The binder, an antibody Fv, covered a helical surface of a DUF3077 domain-containing protein from Pseudomonadaceae, where aromatic and aliphatic side chains lay beside a run of acidic and polar ones. Every structure and binding effect described here was computed, and none was measured.

Target sequence: MTAPIKTAVCPIDTYDHLTQARQILHWVEAVNWAAQEAKKAGFEHRASSLVNLGQYLADDWANHFDCQAEQLANAHGLNK

Starting design: VH: QVQLLESGAVLARPGTSVKISCKASGFNFTRYWIHWVKQRPGQGLEWIGGNKLQKGSTMYDPKFQGRVTITADTSTSTVFMELSSLRSEDTAVYYCARTEHLRFQYWGQGTLVTVSS VL: DIQMTQSPSSLSASVGDRVTITCKASQDVFIALSWYQQKPEKAPKSLIYYTDNLADGVPSRFSGSGSGTDYTLTISSLQPEDFATYYCLQFFSAPWTFGGGTKVEIK

In silico complex, binder last:
Amino acid sequence: MTAPIKTAVCPIDTYDHLTQARQILHWVEAVNWAAQEAKKAGFEHRASSLVNLGQYLADDWANHFDCQAEQLANAHGLNK
Amino acid sequence: QVQLLESGAVLARPGTSVKISCKASGFNFTRYWIHWVKQRPGQGLEWIGGNKLQKGSTMYDPKFQGRVTITADTSTSTVFMELSSLRSEDTAVYYCARTEHLRFQYWGQGTLVTVSS
Amino acid sequence: DIQMTQSPSSLSASVGDRVTITCKASQDVFIALSWYQQKPEKAPKSLIYYTDNLADGVPSRFSGSGSGTDYTLTISSLQPEDFATYYCLQFFSAPWTFGGGTKVEIK
């Protein structure tokens, strides 16, 4: 019934997106680990700075991927 | 394309205030941090503060807190920075900038503020 | 506040030279460091983010490295368009702070 209206997925763009996602997840993991270690060591100001950095990092990349998802959804009719 | 267009140069007297505008186009500016950076003539860069409307969040360098107010008008997609109690050391170019990946990827052209007696 | 000490403040170099610029933070900034290029009467341009990630459109002769308190920007083979002033920025803890800048001049 429906003919698919979609453009071919570019392997280079997909690789770049996956690489970006992997990299940010590693940074978030590293930041969270460092915050826990700072808290264990009693470095409360450093632990707070690491938590804030993690929040800024996550917020930035979530917004980035949200914008890309909106573009893809609009281009391919995926938003219901 | 993302663009940030700042208001024109200002000549001001000490003790007064200035309000600089930064008009955003090509993106939903409420979803991004918009920051302000100062550069005195022949000098380096200095971060002033930033604002993200979607989160209702504002950050200021303590050196400017109490003299700087960052506001926005969503109907015109414009961010403002007001600097009060102007001094001669406030003579500078003021840039607005949007972050991408926690770096200042997009910059306004700069607004020269000259504070003279 | 985290103080960023950038070295050298200026340098003279020839086209083709390898140039190294350093930033030392007063405390660990946990790779939350970026590099900017600024030419006279122009807004800064992003070069490197998160210590070693090249911004879009930046030539591969630019690279960044470092950890903890010590960070480096390297230009492997200086080109005529690379004569500019370079700044590091830490974004680990507010207030965010720039290094004092490094002016790269033609010899």

The prefixes H: and L: mark the binder's heavy and light chains, each numbered sequentially, and unprefixed residues belong to the target. Each variant was made from the best design so far, called the reference, and compared with it.

## Variant 1

In the starting design, L:N53 in CDR-L2 rested against W27, while L:A94 had no steady target contact. The predicted call on L:N53K/L:A94V was better, and it became the reference. The lysine still lay against W27 and the valine made no lasting contact. Elsewhere H:H101 gained a hydrogen bond to D60, but the contacts did not show which change helped.

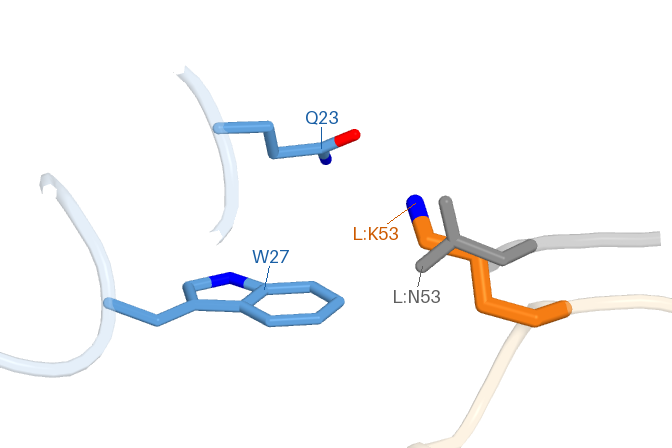
L:N53K near Q23 and W27, with the old side chain gray, the new one orange and target residues blue. Dashes in these pictures mark polar contacts in a single prediction; the text counts only contacts that most of the models share.

## Variant 2

H:K55L/L:Y50K replaced a lysine paired with D59 and a tyrosine that packed against W27 and L57 and hydrogen-bonded to W61. This binder was predicted to bind far more weakly than the reference. It could not be placed reliably on the target. Losing the salt bridge, the aromatic ring or both may have been responsible.

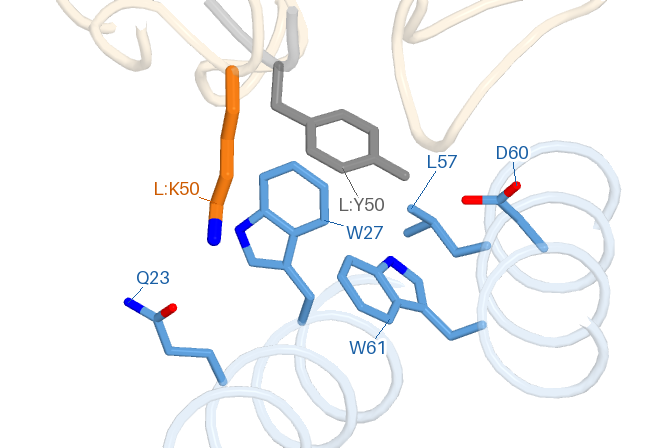
L:Y50K near W27, L57, D60 and W61.

## Variant 3

H:K55I/L:F92N removed the same salt bridge, along with a CDR-L3 ring lying against R46, S49 and L50. Much weaker binding was computed, with no trustworthy binding geometry. Isoleucine cannot pair with an acid and asparagine covers a leucine poorly, so either could have contributed.

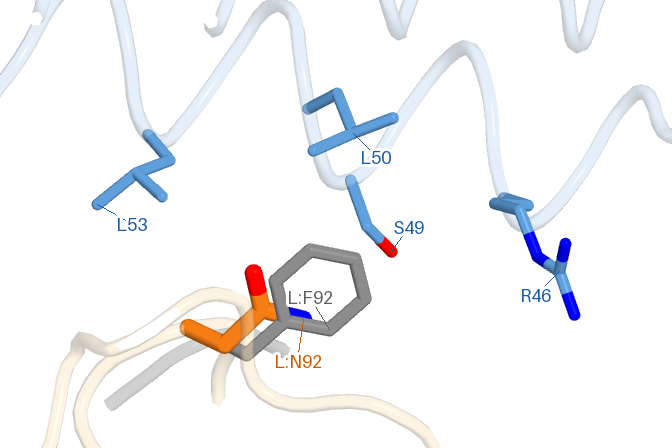
L:F92N near R46, S49, L50 and L53.

## Variant 4

L:Y50N/L:S93Q changed the tyrosine spanning W27, L57 and W61 and a serine that grazed H45 and S49. The variant was expected to bind worse. The glutamine hydrogen-bonded to S49, but the asparagine reached only W27, and L:D28 lost its hold on R46. Those losses may have outweighed the new bond.

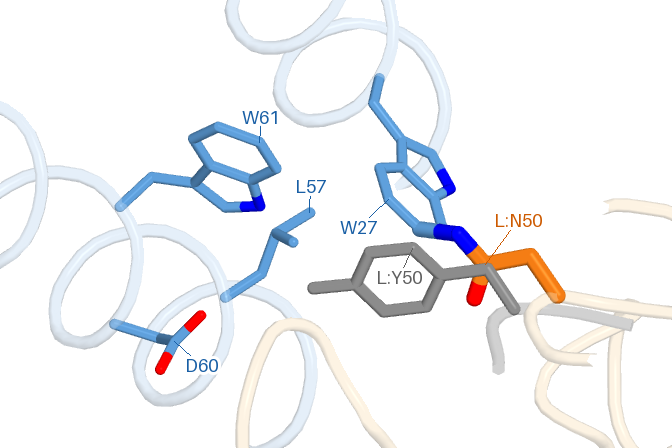
L:Y50N near W27, L57, D60 and W61.

## Variant 5

H:L102Y/L:F30I altered two hydrophobic contacts, the CDR-H3 leucine against Y56 and L57 and the CDR-L1 phenylalanine against V31, A34 and L50. In short, the prediction was far worse. No dependable complex emerged. Tyrosine may have crowded its site, or isoleucine may have underfilled the other.

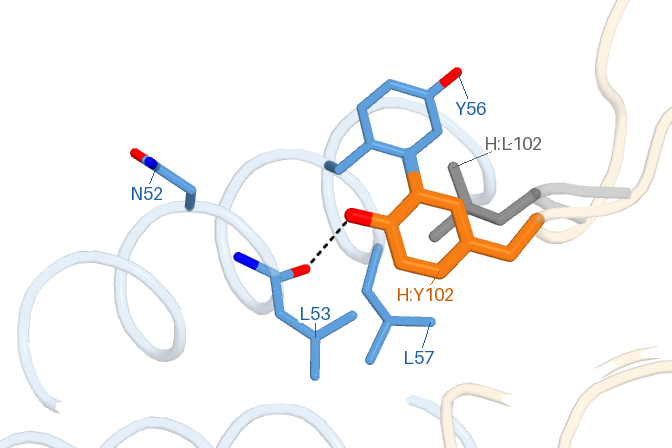
H:L102Y near L53, Y56 and L57.

## Variant 6

H:K55R/H:L102P exchanged the lysine paired with D59 and the leucine against Y56 and L57. The computed call was much worse, and the binder's placement was uncertain. Arginine preserved the charge, so suspicion fell on proline, which restricts a loop and lacks a backbone hydrogen-bond donor.

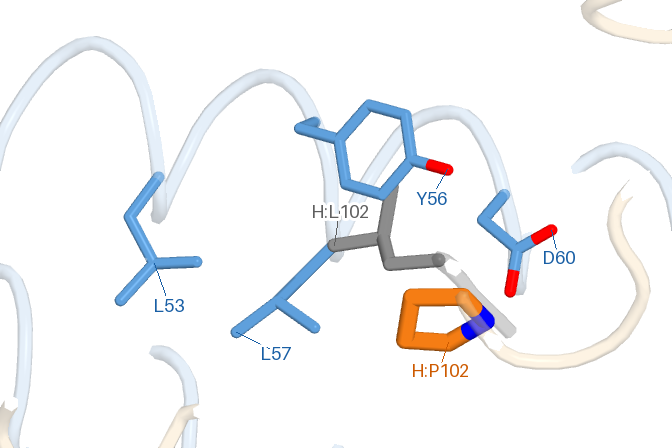
H:L102P near L53, Y56, L57 and D60.

## Variant 7

H:W33R/H:T99D replaced a CDR-H1 tryptophan that only brushed Y56 and D59 and a CDR-H3 threonine with no stable contact. This binder was predicted to bind more strongly and became the reference. Both new side chains packed against Y56, and the aspartate hydrogen-bonded to it, as did the H:L102 backbone. The gain probably came from engaging both the ring and the polar groups of this tyrosine.

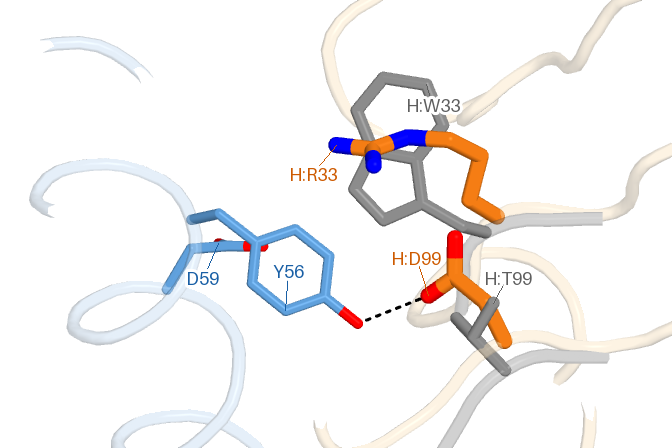
H:W33R/H:T99D near Y56 and D59.

## Variant 8

H:Y32D/L:Y50W changed two tyrosines, the first lightly touching N63 and C67, the second contacting W27, L57 and W61. Weaker binding was computed. The aspartate found no steady partner, and the tryptophan lay against L53 instead, without the bond to W61. A larger ring apparently did not reproduce the tyrosine's fit, though adding an acid near an acidic surface may also have hurt.

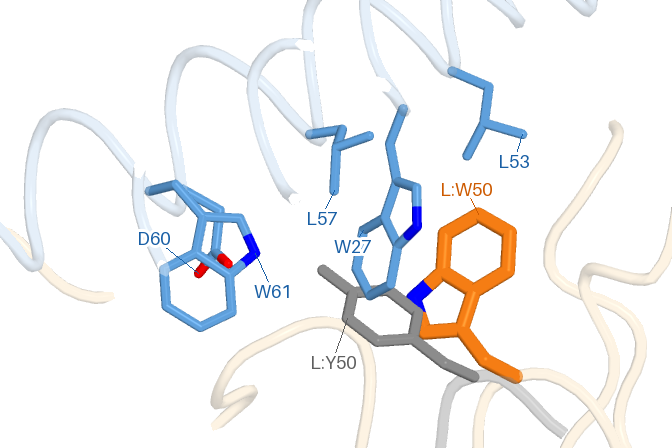
L:Y50W near W27, L53, L57, D60 and W61.

## Variant 9

H:R31 lay along N63 and C67 and paired with E70, whereas L:K53 now had no lasting contact. The H:R31K/L:K53L variant was expected to bind far worse. Yet the new lysine paired with both D66 and E70 and made a backbone hydrogen bond to N63, while the leucine skimmed W27. H:L102 lost its contact with L53 and its bond to Y56, but the size of the drop was not clearly explained.

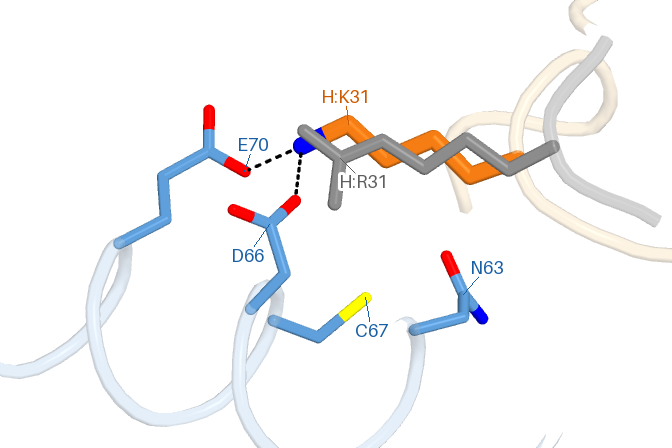
H:R31K near N63, D66, C67 and E70.

## Variant 10

H:K55R/L:Y50N combined two changes seen earlier, replacing a lysine now only just reaching D59 and the tyrosine bonded to W61. In a word, the predicted effect was neutral, and the reference stayed. Arginine formed a salt bridge with D59, while asparagine again touched only W27. A gain may have offset a loss, and the result strengthened the case against proline in variant 6.

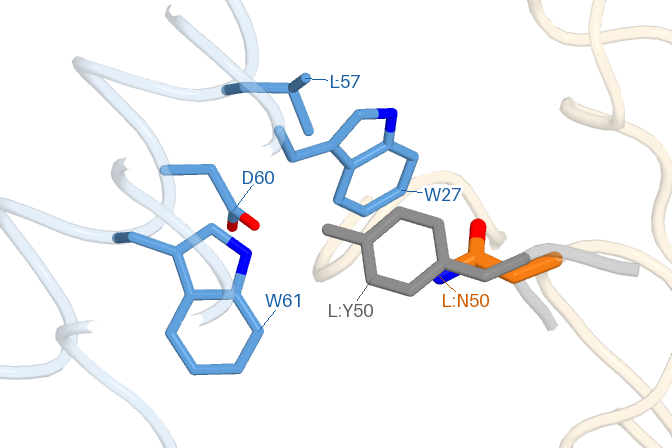
L:Y50N near W27, L57, D60 and W61.

## Variant 11

H:Y32W/L:D28H replaced the tyrosine at the edge of N63 and C67 and an aspartate salt-bridged to R46. The predicted call was better, making this the reference. Tryptophan packed against N63, and histidine made a backbone hydrogen bond to R46. Added packing, including L:I31 on L57 and L:F91 on Y56, may have more than repaid the lost salt bridge.

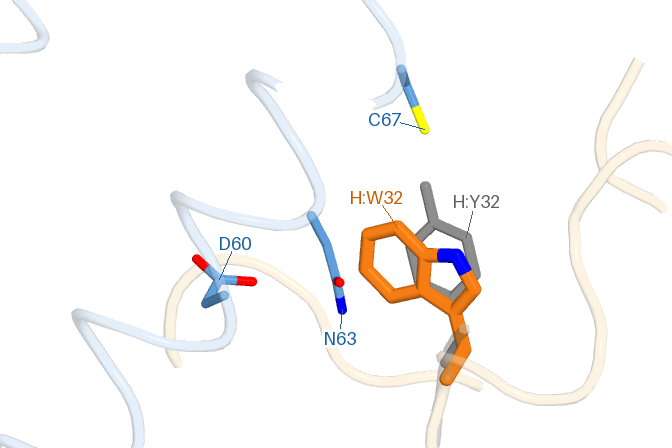
H:Y32W near D60, N63 and C67.

## Variant 12

In H:W32Y/H:K52R/H:E100Q/L:T51I, the outgoing tryptophan had rested on N63, the glutamate had grazed Y56, D60 and H64, and the other two had no steady contact. This binder was predicted to bind more strongly and took over as the reference. The restored tyrosine hydrogen-bonded to N63 and the arginine paired with D59, while glutamine and isoleucine added no contacts. The new bonds and the removal of a negative charge near D60 were plausible but inseparable contributions.

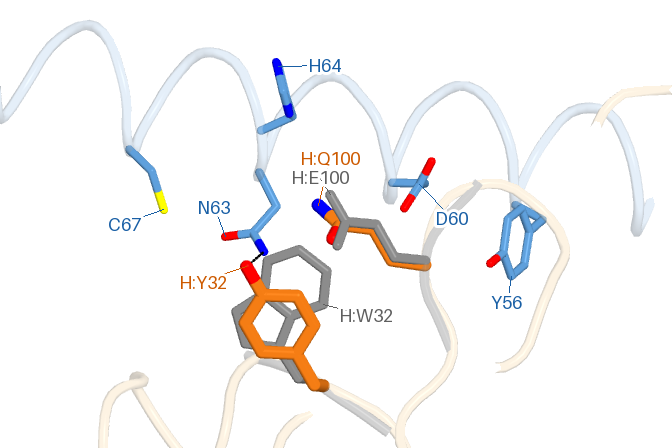
H:W32Y/H:E100Q near Y56, D60, N63, H64 and C67.

## Variant 13

H:R31K/H:Q100P/H:L102H/L:S93G changed the arginine holding N63, D66 and E70, the peripheral glutamine, the leucine against L53 and Y56, and a serine now bonded to S49. Far weaker binding was computed, and no reliable arrangement was found. Proline and a polar ring could have disrupted CDR-H3, although no single change could be blamed.

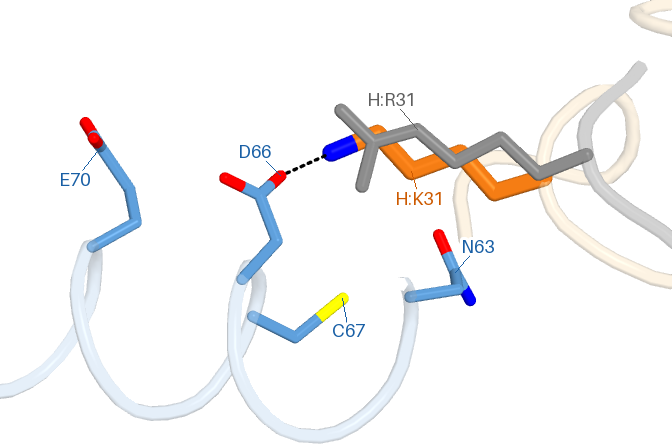
H:R31K near N63, D66, C67 and E70.

## Variant 14

H:R31I/H:L102A again replaced the arginine paired with D66 and E70 and the leucine against L53 and Y56. The variant was expected to bind much worse. Isoleucine kept contact with N63 and reached C67 but could form no salt bridges, and alanine held Y56 but lost L53. H:D99 also came close to the like-charged D60. Poorer charge matching and thinner packing were the likely costs.

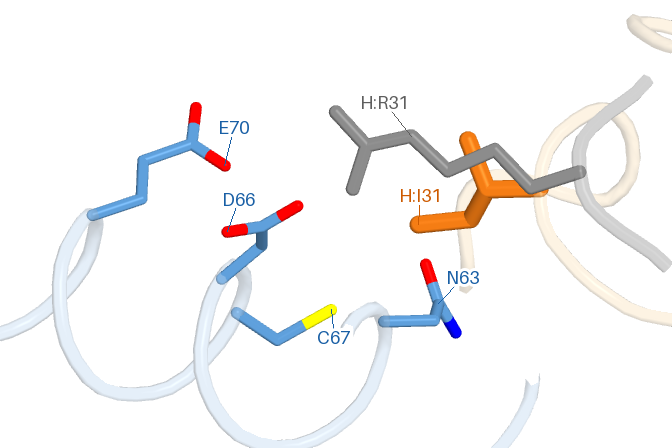
H:R31I near N63, D66, C67 and E70.

## Variant 15

H:R103D/L:Y50M reversed the charge of a residue at the fringe of Y56 and replaced the tyrosine that packed on W27 and W61 and bonded to the latter. In a word, the prediction was worse. Aspartate stayed at that fringe, methionine only brushed I24, L57 and W61, and L:F91 lost Y56. A flexible chain was probably a poor substitute for the ring, and the added acid may have contributed.

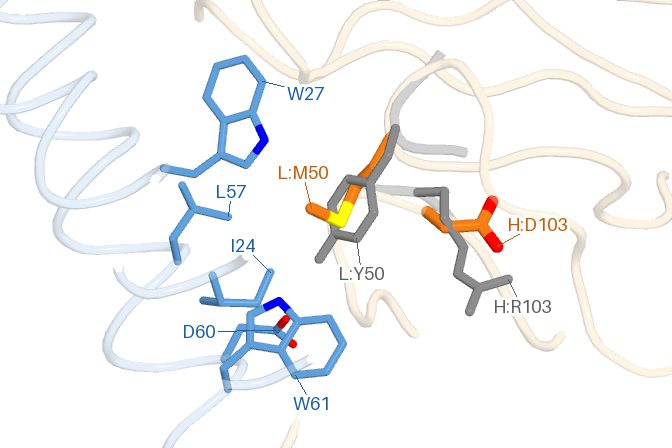
L:Y50M/H:R103D, with I24, W27, L57, D60 and W61 drawn.

## Variant 16

H:Y32R/L:Y50R replaced the tyrosines hydrogen-bonded to N63 and W61, respectively. The computed call was far worse. H:R32 formed a salt bridge with D60 and L:R50 lay against W27, but both original hydrogen bonds disappeared. An extra charge pair apparently could not make up for the two tyrosines.

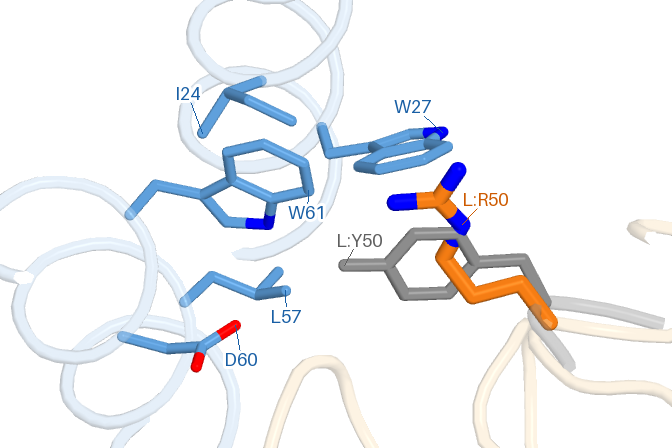
L:Y50R near I24, W27, L57, D60 and W61.

## The resulting design

Variant 12 was the best overall, with a confidently modelled interface and far better predicted binding than the start. It carried H:W33R, H:K52R, H:T99D, H:E100Q, L:D28H, L:T51I, L:N53K and L:A94V, with H:32 back at its original tyrosine.

Final design: VH: QVQLLESGAVLARPGTSVKISCKASGFNFTRYRIHWVKQRPGQGLEWIGGNRLQKGSTMYDPKFQGRVTITADTSTSTVFMELSSLRSEDTAVYYCARDQHLRFQYWGQGTLVTVSS VL: DIQMTQSPSSLSASVGDRVTITCKASQHVFIALSWYQQKPEKAPKSLIYYIDKLADGVPSRFSGSGSGTDYTLTISSLQPEDFATYYCLQFFSVPWTFGGGTKVEIK

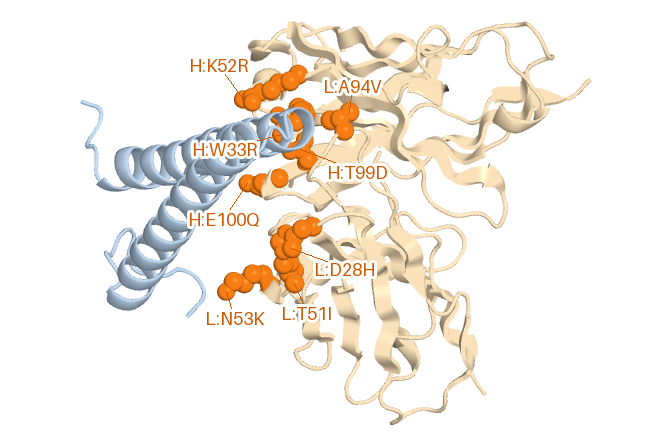
The whole final complex, with the target pale blue, the binder pale orange and side chains that differ from the start as orange spheres.

Because changes always came in groups, the preferences at single positions remained inferences. Along the acidic stretch, the predictions favored arginine at H:31 for D66 and E70, basic side chains at H:52 and H:55 for D59, and tyrosine at H:32 for N63. At the center they favored enclosing Y56 with H:R33, H:D99 and H:L102, while H:H101 held D60, W61 and H64.

On the hydrophobic side they favored phenylalanines at L:30 and L:92 around L50, isoleucine at L:31 against W27 and L57, and tyrosine at L:50 for W27 and W61. No variant replacing that tyrosine came out ahead. A salt bridge to R46 appeared dispensable.

The predictions argued against replacing H:R31, even with lysine, or H:L102, whether with a ring, proline or alanine. They also disfavored aliphatic residues at H:55 and giving up well-fitted aromatic side chains merely to add charge.